Q: The target is a phosphopantetheine binding protein from Salinispora.

Target sequence: MTPETVLELRELPRHERREALEVIVAEQFRTKLLMEEGEEFPAEISFFDLGCTSLIIADVKEQLEMLLGCPISATVMFNQPTLEQFVNYLADDILRLSAT

Starting minibinder: SDLGLAATPRGRELVRALERLLEETPDSSEAMAEYKRQALRAVDVFAEGRFTLEEAVELARYYAESVAREYPDEAEALARLYERLRDVVREVMS

Structure prediction before any mutation:
């Protein structure tokens, strides 16, 4: 079964999908980092420089696996540790949003 | 990836061995105390079945490097503790 979140992304025009995914991913981190409502998430700063702990990384990974219906490697999150990098990985390699 | 490893007898033995190593390592510096806290968190996430062993080891390496950037004079001591953690993993899992 394809998760509702993925179905909703694919219903968007292709050029809107990456930004919509970015909003979803950023929100997972924002609530764990206690960021203020409406605060811009800095897409080019490492999660670890923003204060993510191993517990926050595990929580976000598990929530995104549930929302996207696919396994996510924590090692990828360590190696591509900014929102911009991680969203590119999810969009291009996992969900293939621009190919379909 | 094997999220179930921590629940096996071998995985529990590994967790105990890693915890013992970290508990027995003195807090010789502020950097060492910080790294030990972060390494214990990585062990906990593995023990809870939330990371694979490989992911936990990579996280422990990342923190050794991250703390070393903040405390460069301690980089060699931090790298040595990380290598001892890796040695324990190899010994228990071999």
């Amino acid at each position: 079964m394809t998760p509702e979140t993925v179905l909703e992304l694919r219903e968007l025009p292709r050029h809107e999908r990456r930004e919509a995914l970015e909003v979803i991913v950023a929100e997972q981190f924002r609530t764990k980092l206690l960021m203020e409502e409406g605060e811009e998430f800095p897409a080019e700063i490492s999660f670890f420089d923003l204060g993510c702990t191993s517990l926050i990384i595990a929580d976000v990974k598990e929530q995104l696996e549930m929302l996207l219906g696919c396994p996510i490697s924590a090692t990828v999150m360590f190696n591509q540790p900014t929102l911009e990098q991680f969203v590119n990985y999810l969009a291009d390699d996992i969900l293939r949003l621009s190919a379909t | 990836s094997d999220l179930g490893l921590a629940a096996t007898p071998r995985g529990r033995e590994l967790v105990r061995a890693l915890e013992r190593l970290l508990e027995e390592t003195p807090d010789s510096s502020e950097a060492m105390a910080e790294y030990k806290r972060q390494a214990l968190r990585a062990v906990d996430v593995f023990a809870e079945g939330r990371f694979t062993l490989e992911e936990a080891v990579e996280l422990a390496r990342y923190y050794a490097e991250s703390v070393a950037r903040e405390y460069p004079d301690e980089a060699e001591a931090l790298a040595r503790l990380y290598e001892r953690l890796r040695d324990v993993v190899r010994e228990v899992m071999s």

A: Every structure and binding outcome here is predicted by computation, and none is measured.

Q: What happens when binder Val45 goes to Phe?

A: The mutant is less likely to bind, by the model. Val45, in helix 3, rests against target Ser54 and Leu55. With Phe, the binder cannot be placed reliably, perhaps because the ring is too bulky for that spot.

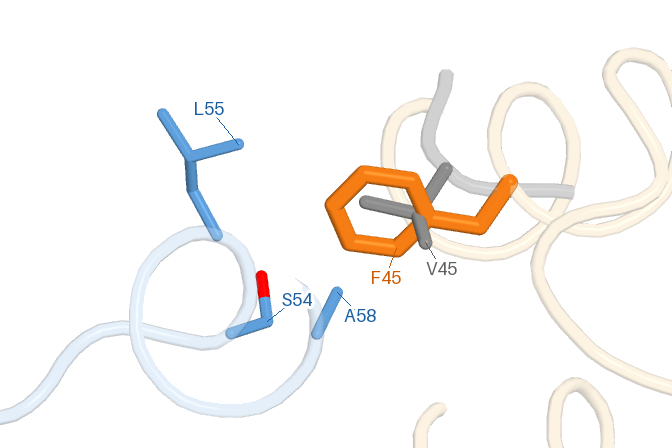
Val45 to Phe near target Ser54, Leu55 and Ala58, with the old side chain gray, the new one orange and target residues blue. Throughout, dashed lines are the polar contacts of just the one model drawn; some don't hold up in repeat predictions, and the text doesn't count them.

Q: What about Phe51 to Ser together with Glu55 to Asp?

A: That pair comes out far behind in the prediction. Phe51, in a binder loop, touches target Ile57, Ala58, Ala74 and Phe78, while Glu55, in helix 4, hydrogen bonds to the backbone of target Ala74. Ser gives up nonpolar surface and Asp shortens the reach, so either could be responsible.

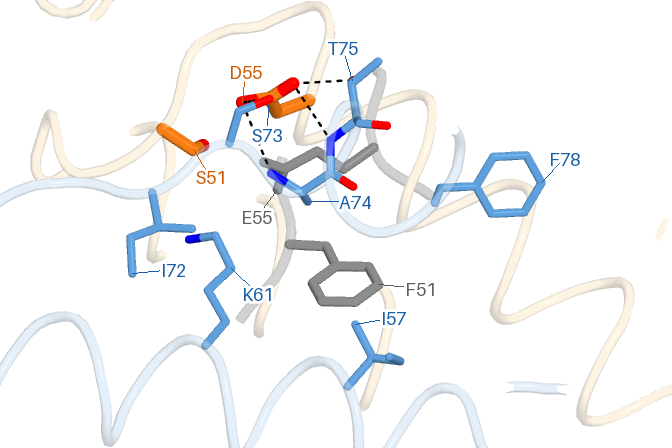
Phe51 to Ser and Glu55 to Asp, near target Ile57, Ala74 and Phe78.

Q: And Arg50 to Phe?

A: It is predicted to impair binding severely. The binder's loop residue Arg50 lies against target Ala58 and forms salt bridges with Asp59 and Glu62. Phe has no charge to offer those acids.

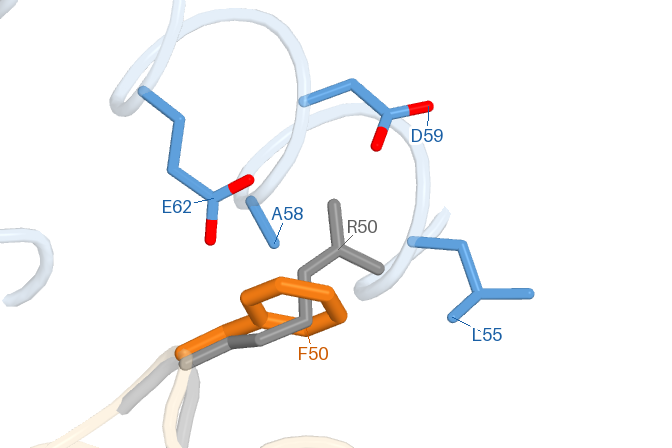
Arg50 to Phe, laid onto the earlier pose beside target Ala58, Asp59 and Glu62.

Q: How does Glu55 to His with Leu59 to Ile fare?

A: The model puts it behind the starting design. His may lose the hydrogen bond to target Ala74, and Ile, branching nearer the backbone, may fit poorly where Leu59 of helix 4 meets target Ser54 and Phe78. Their effects cannot be separated.

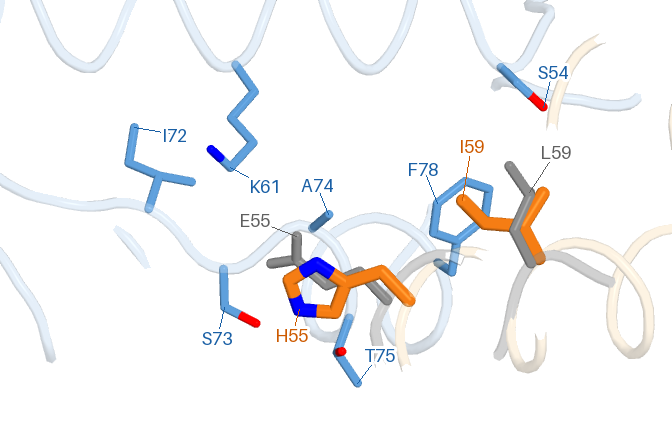
Glu55 to His and Leu59 to Ile, near target Ser54, Ala74 and Phe78.

Q: What does Arg50 to Val do?

A: Binding becomes much less likely, by the model. Val is short and neutral, so it cannot replace the salt bridges to target Asp59 and Glu62.

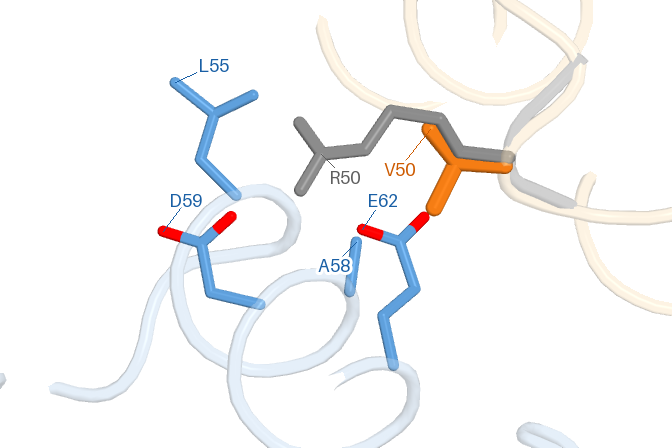
Arg50 to Val, overlaid on the earlier pose near target Asp59 and Glu62.

Q: Arg50 to His?

A: This mutant falls far behind in the prediction. His is shorter than Arg and mostly uncharged at neutral pH, probably making it a poor partner for the target's acids.

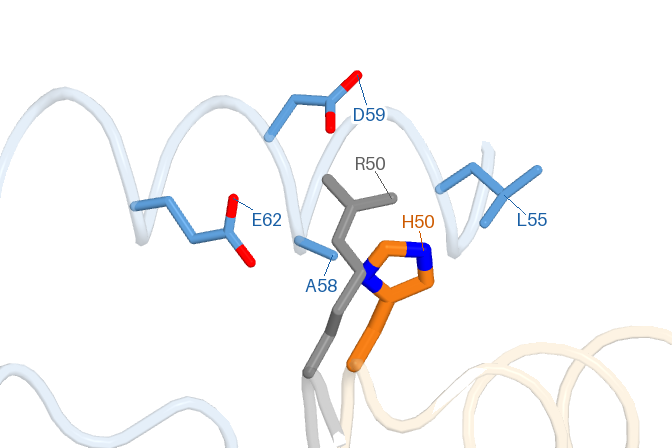
Arg50 to His beside target Ala58, Asp59 and Glu62.

Q: How about Arg50 to Asn?

A: Asn is predicted to impair binding greatly. Its amide can donate hydrogen bonds, so the result suggests that polarity alone does not satisfy target Asp59 and Glu62.

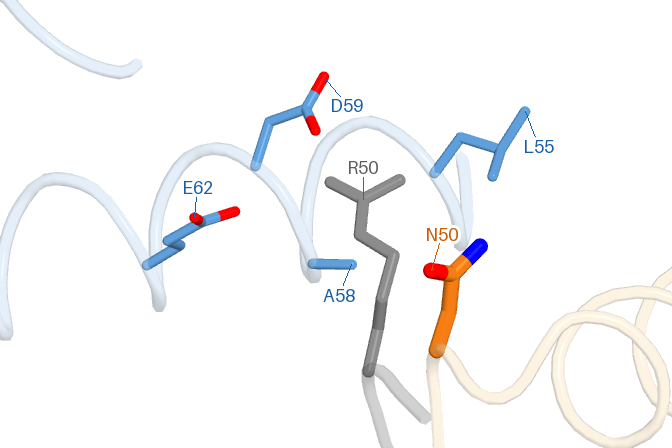
Arg50 to Asn with target Leu55, Asp59 and Glu62.

Q: And Arg50 to Ser?

A: By the model, it is far less likely to bind. The small hydroxyl side chain lacks the charge for the salt bridges and probably the length to cover target Ala58.

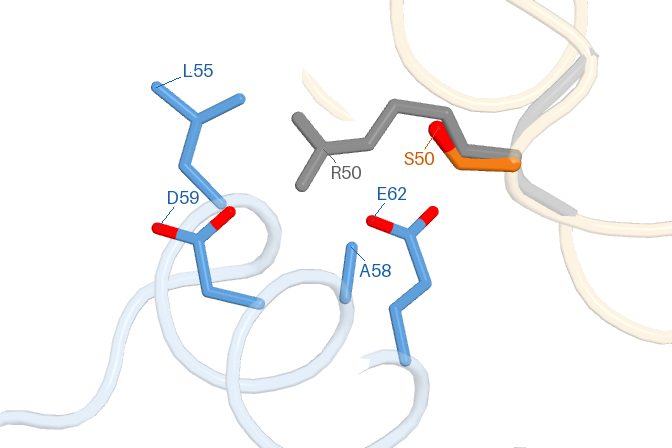
Arg50 to Ser, laid onto the earlier pose near target Ala58, Asp59 and Glu62.

Q: What comes of Arg50 to Tyr?

A: It also comes out far behind, with no dependable binding arrangement predicted. Tyr is long and has a polar tip, which again points to positive charge as the missing feature.

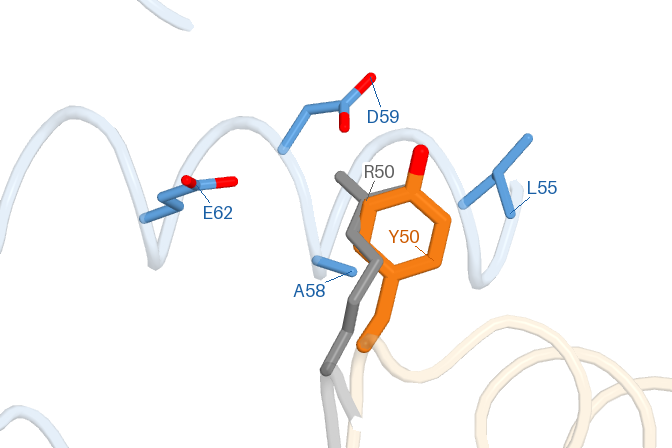
Arg50 to Tyr near target Ala58, Asp59 and Glu62.

Q: What about Phe51 to Glu?

A: The prediction is a large impairment of binding. Glu brings a charge to the nonpolar patch of target Ile57, Ala58, Ala74 and Phe78, where shedding its surrounding water is probably costly.

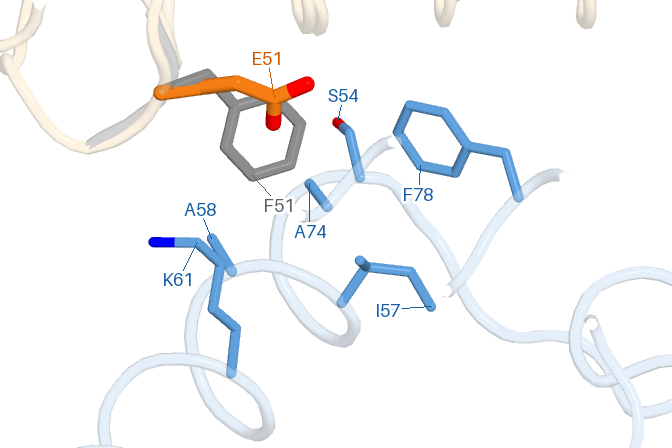
Phe51 to Glu, overlaid on the earlier pose among target Ile57, Ala58, Ala74 and Phe78.

Q: And Glu58 to Arg with Leu59 to His?

A: This mutant is less likely to bind, by the model, so the start remains the best design so far. Both original helix 4 residues touch target Phe78, and Leu59 also meets target Ser54. A polar His may suit that surface poorly, or the long Arg may crowd it.

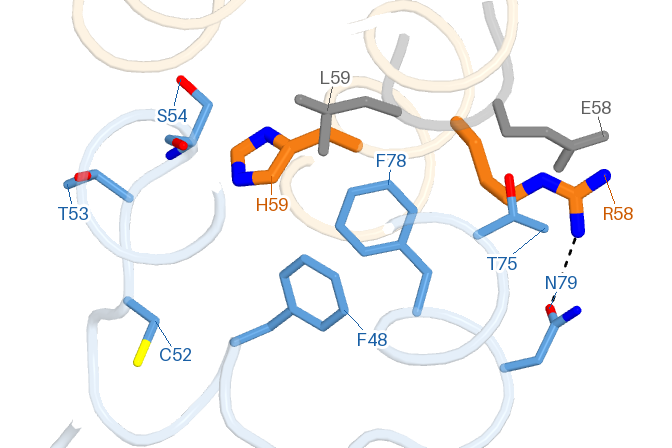
Glu58 to Arg and Leu59 to His, near target Phe48, Ser54 and Phe78.

Q: How does Arg41 to Asp fare?

A: It is predicted to improve binding and is carried forward. Arg41, in binder helix 3, only grazes target Thr53 and Ser54, whereas Asp41 makes a backbone hydrogen bond to Ser54. That serine lies at the start of a target helix, where exposed amide groups generally favor a negative neighbor, which may explain the gain.

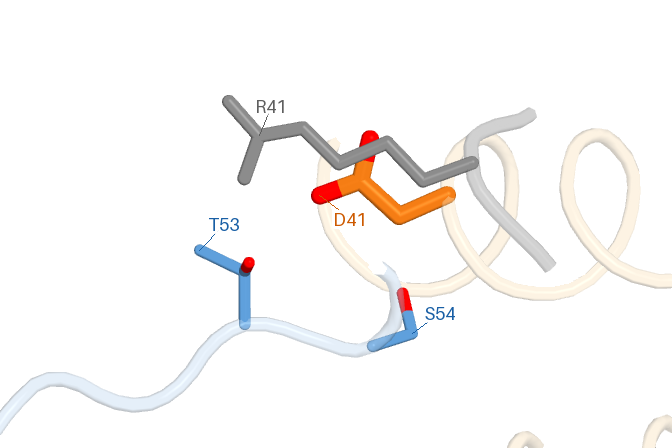
Arg41 to Asp beside target Thr53 and Ser54.

Q: On that design, what does Arg50 to Asp do?

A: The model places it far behind the best design so far. Binder Arg50 still pairs with target Asp59 and Glu62 in that design, and Asp presumably turns attraction into repulsion.

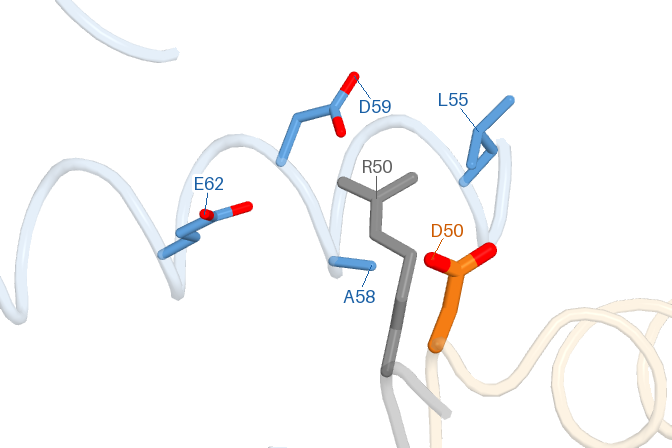
Arg50 to Asp near target Asp59 and Glu62.

Q: What about Phe51 to His with Leu59 to Met?

A: Together they are predicted to impair binding sharply. At this stage Phe51 contacts target Ala58, Ala74 and Phe78, and Leu59 sits against target Phe48 and Phe78. Trouble from a polar His would agree with the Ser and Glu mutants at position 51, but the flexible Met may contribute.

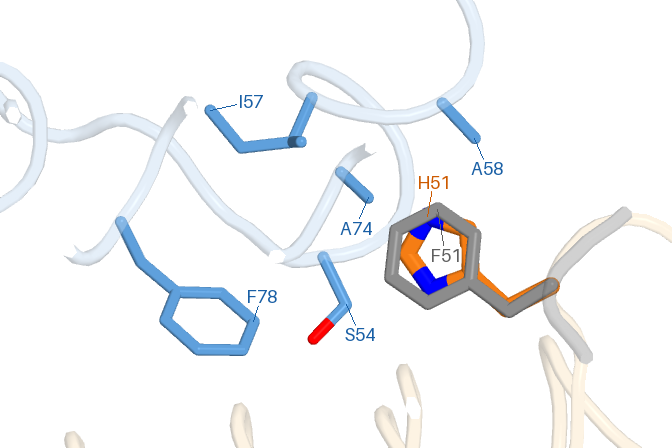
Phe51 to His among target Ala58, Ala74 and Phe78.

Q: And Glu58 to Gly?

A: This mutant is far more likely to bind, by the model, and becomes the best design so far. Binder Glu58 by now leans on target Thr75, while Gly only brushes target Phe78. Binder Phe51 also shifts, gaining target Ser54 and losing Phe78. Removing the side chain may let helix 4 settle better, though the contacts do not explain so large a gain.

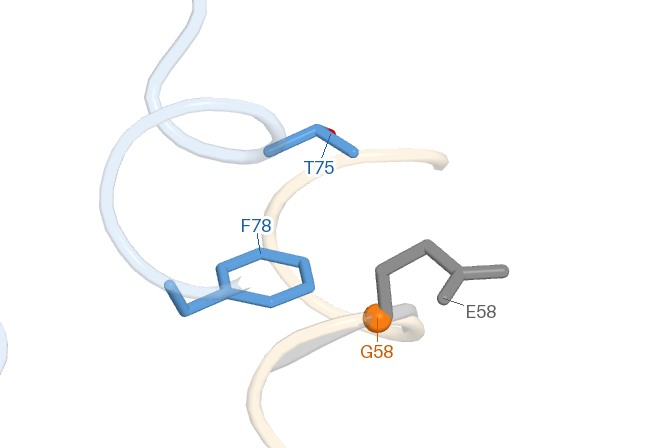
Glu58 to Gly beside target Thr75 and Phe78.

Q: What happens with Phe51 to Leu plus Tyr62 to Ala?

A: The pair comes out ahead in the prediction, and both are kept. Phe51 contacts target Ser54, Ile57, Ala58 and Ala74, whereas Leu just skims the alanines. In helix 4, Tyr62 touches target Phe48 and Phe78, and Ala retains only Phe48.

Elsewhere, binder Asp41 settles against target Ser54 and gains hydrogen bonds to the backbone of Ser54 and Leu55, while binder Tyr63 loses a hydrogen bond to Ser54. Smaller nonpolar side chains may allow a better seating, but neither mutation can be credited alone.

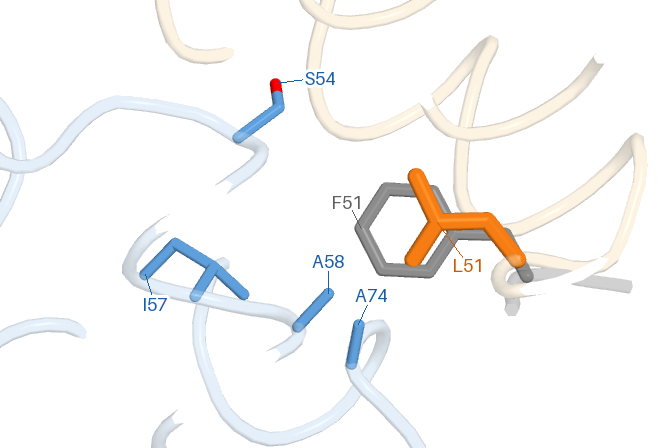
Phe51 to Leu near target Ser54, Ile57, Ala58 and Ala74.

Q: How about Glu55 to Arg?

A: The model makes binding much less likely, so Glu stays. Binder Glu55 lies against target Ala74 and hydrogen bonds to its backbone and to target Ser73. Arg is a donor and cannot accept a bond from a backbone amide, a plausible reason for the loss.

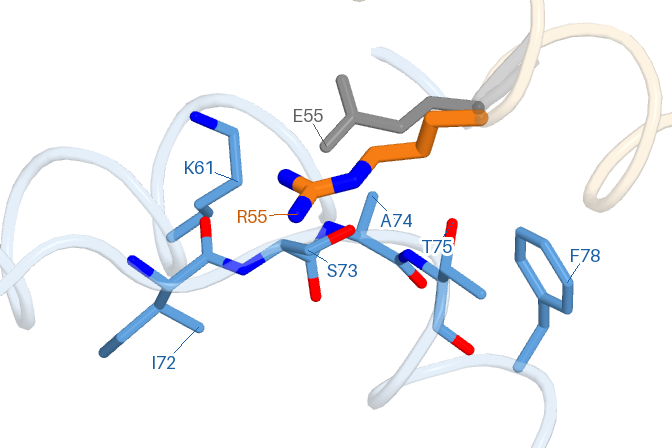
Glu55 to Arg, laid onto the earlier pose near target Ser73, Ala74 and Thr75.

Q: What does Tyr63 to His do?

A: It is predicted to improve binding and joins the best design so far. Tyr63, in helix 4, touches target Phe48, Cys52 and Thr53 and hydrogen bonds to the backbone from Cys52 through Ser54. His keeps the Phe48 and Thr53 contacts and hydrogen bonds to Ser54, while binder Asp41 loses its close packing with that serine. The smaller ring may fit more comfortably, though the contacts alone do not show why.

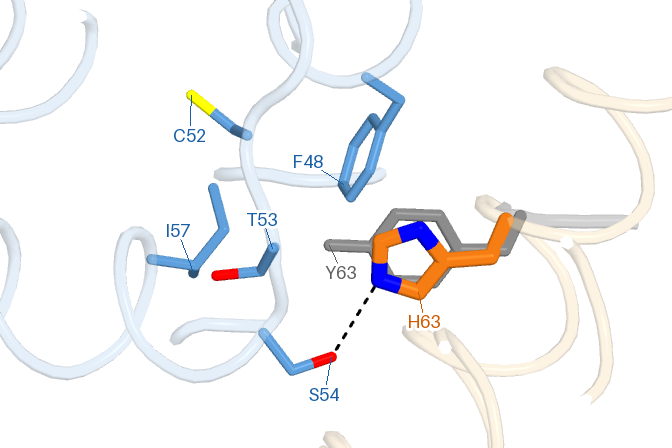
Tyr63 to His among target Phe48, Cys52, Thr53 and Ser54.

Q: And Arg61 to His?

A: The prediction is essentially unchanged, and Arg stays. Neither side chain at this helix 4 position keeps a lasting contact with the target, which probably explains the indifference.

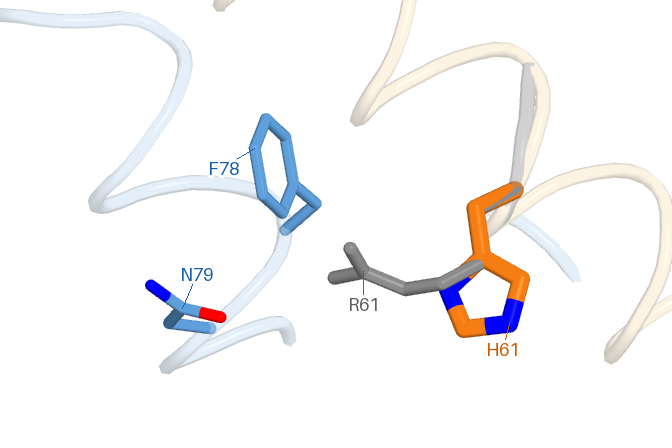
Arg61 to His, shown with target Phe78 and Asn79.

Q: Which design is best overall?

A: The one combining Arg41 to Asp, Phe51 to Leu, Glu58 to Gly, Tyr62 to Ala and Tyr63 to His. It comes out far ahead of the start, with a confidently predicted interface.

Its sequence: SDLGLAATPRGRELVRALERLLEETPDSSEAMAEYKRQALDAVDVFAEGRLTLEEAVGLARAHAESVAREYPDEAEALARLYERLRDVVREVMS

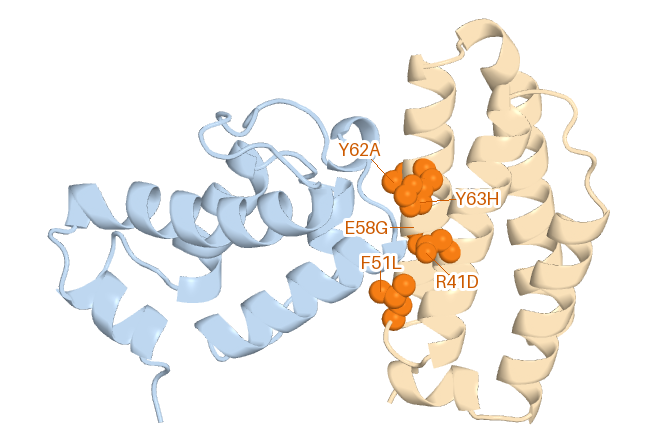
The final complex, with the target pale blue, the binder pale orange and side chains that differ from the start as orange spheres.

Q: What does this target want from a binder?

A: The predictions favor well-placed polar anchors: binder Arg50 for target Asp59 and Glu62, Glu55 for target Ser73 and the Ala74 backbone, and Asp41 for the backbone of target Ser54 and Leu55. Along helix 4, His63 hydrogen bonds to target Ser54 and Ser66 to target Asp49 and the Phe48 backbone, while Arg69 forms a salt bridge with Asp49. No mutant tests Ser66 or Arg69.

Between these anchors, they favor nonpolar side chains of modest size: Val45 against target Ser54 and Leu55, Leu59 against target Phe48, Ile57 and Phe78, and Ala62 against target Phe48, in combination with Leu51. Binder position 58 does best with Gly among the residues tried.

They disfavor losing the positive charge at binder position 50, reversing the charge at 55, a bulky ring at 45, and a charged or probably any polar residue at 51.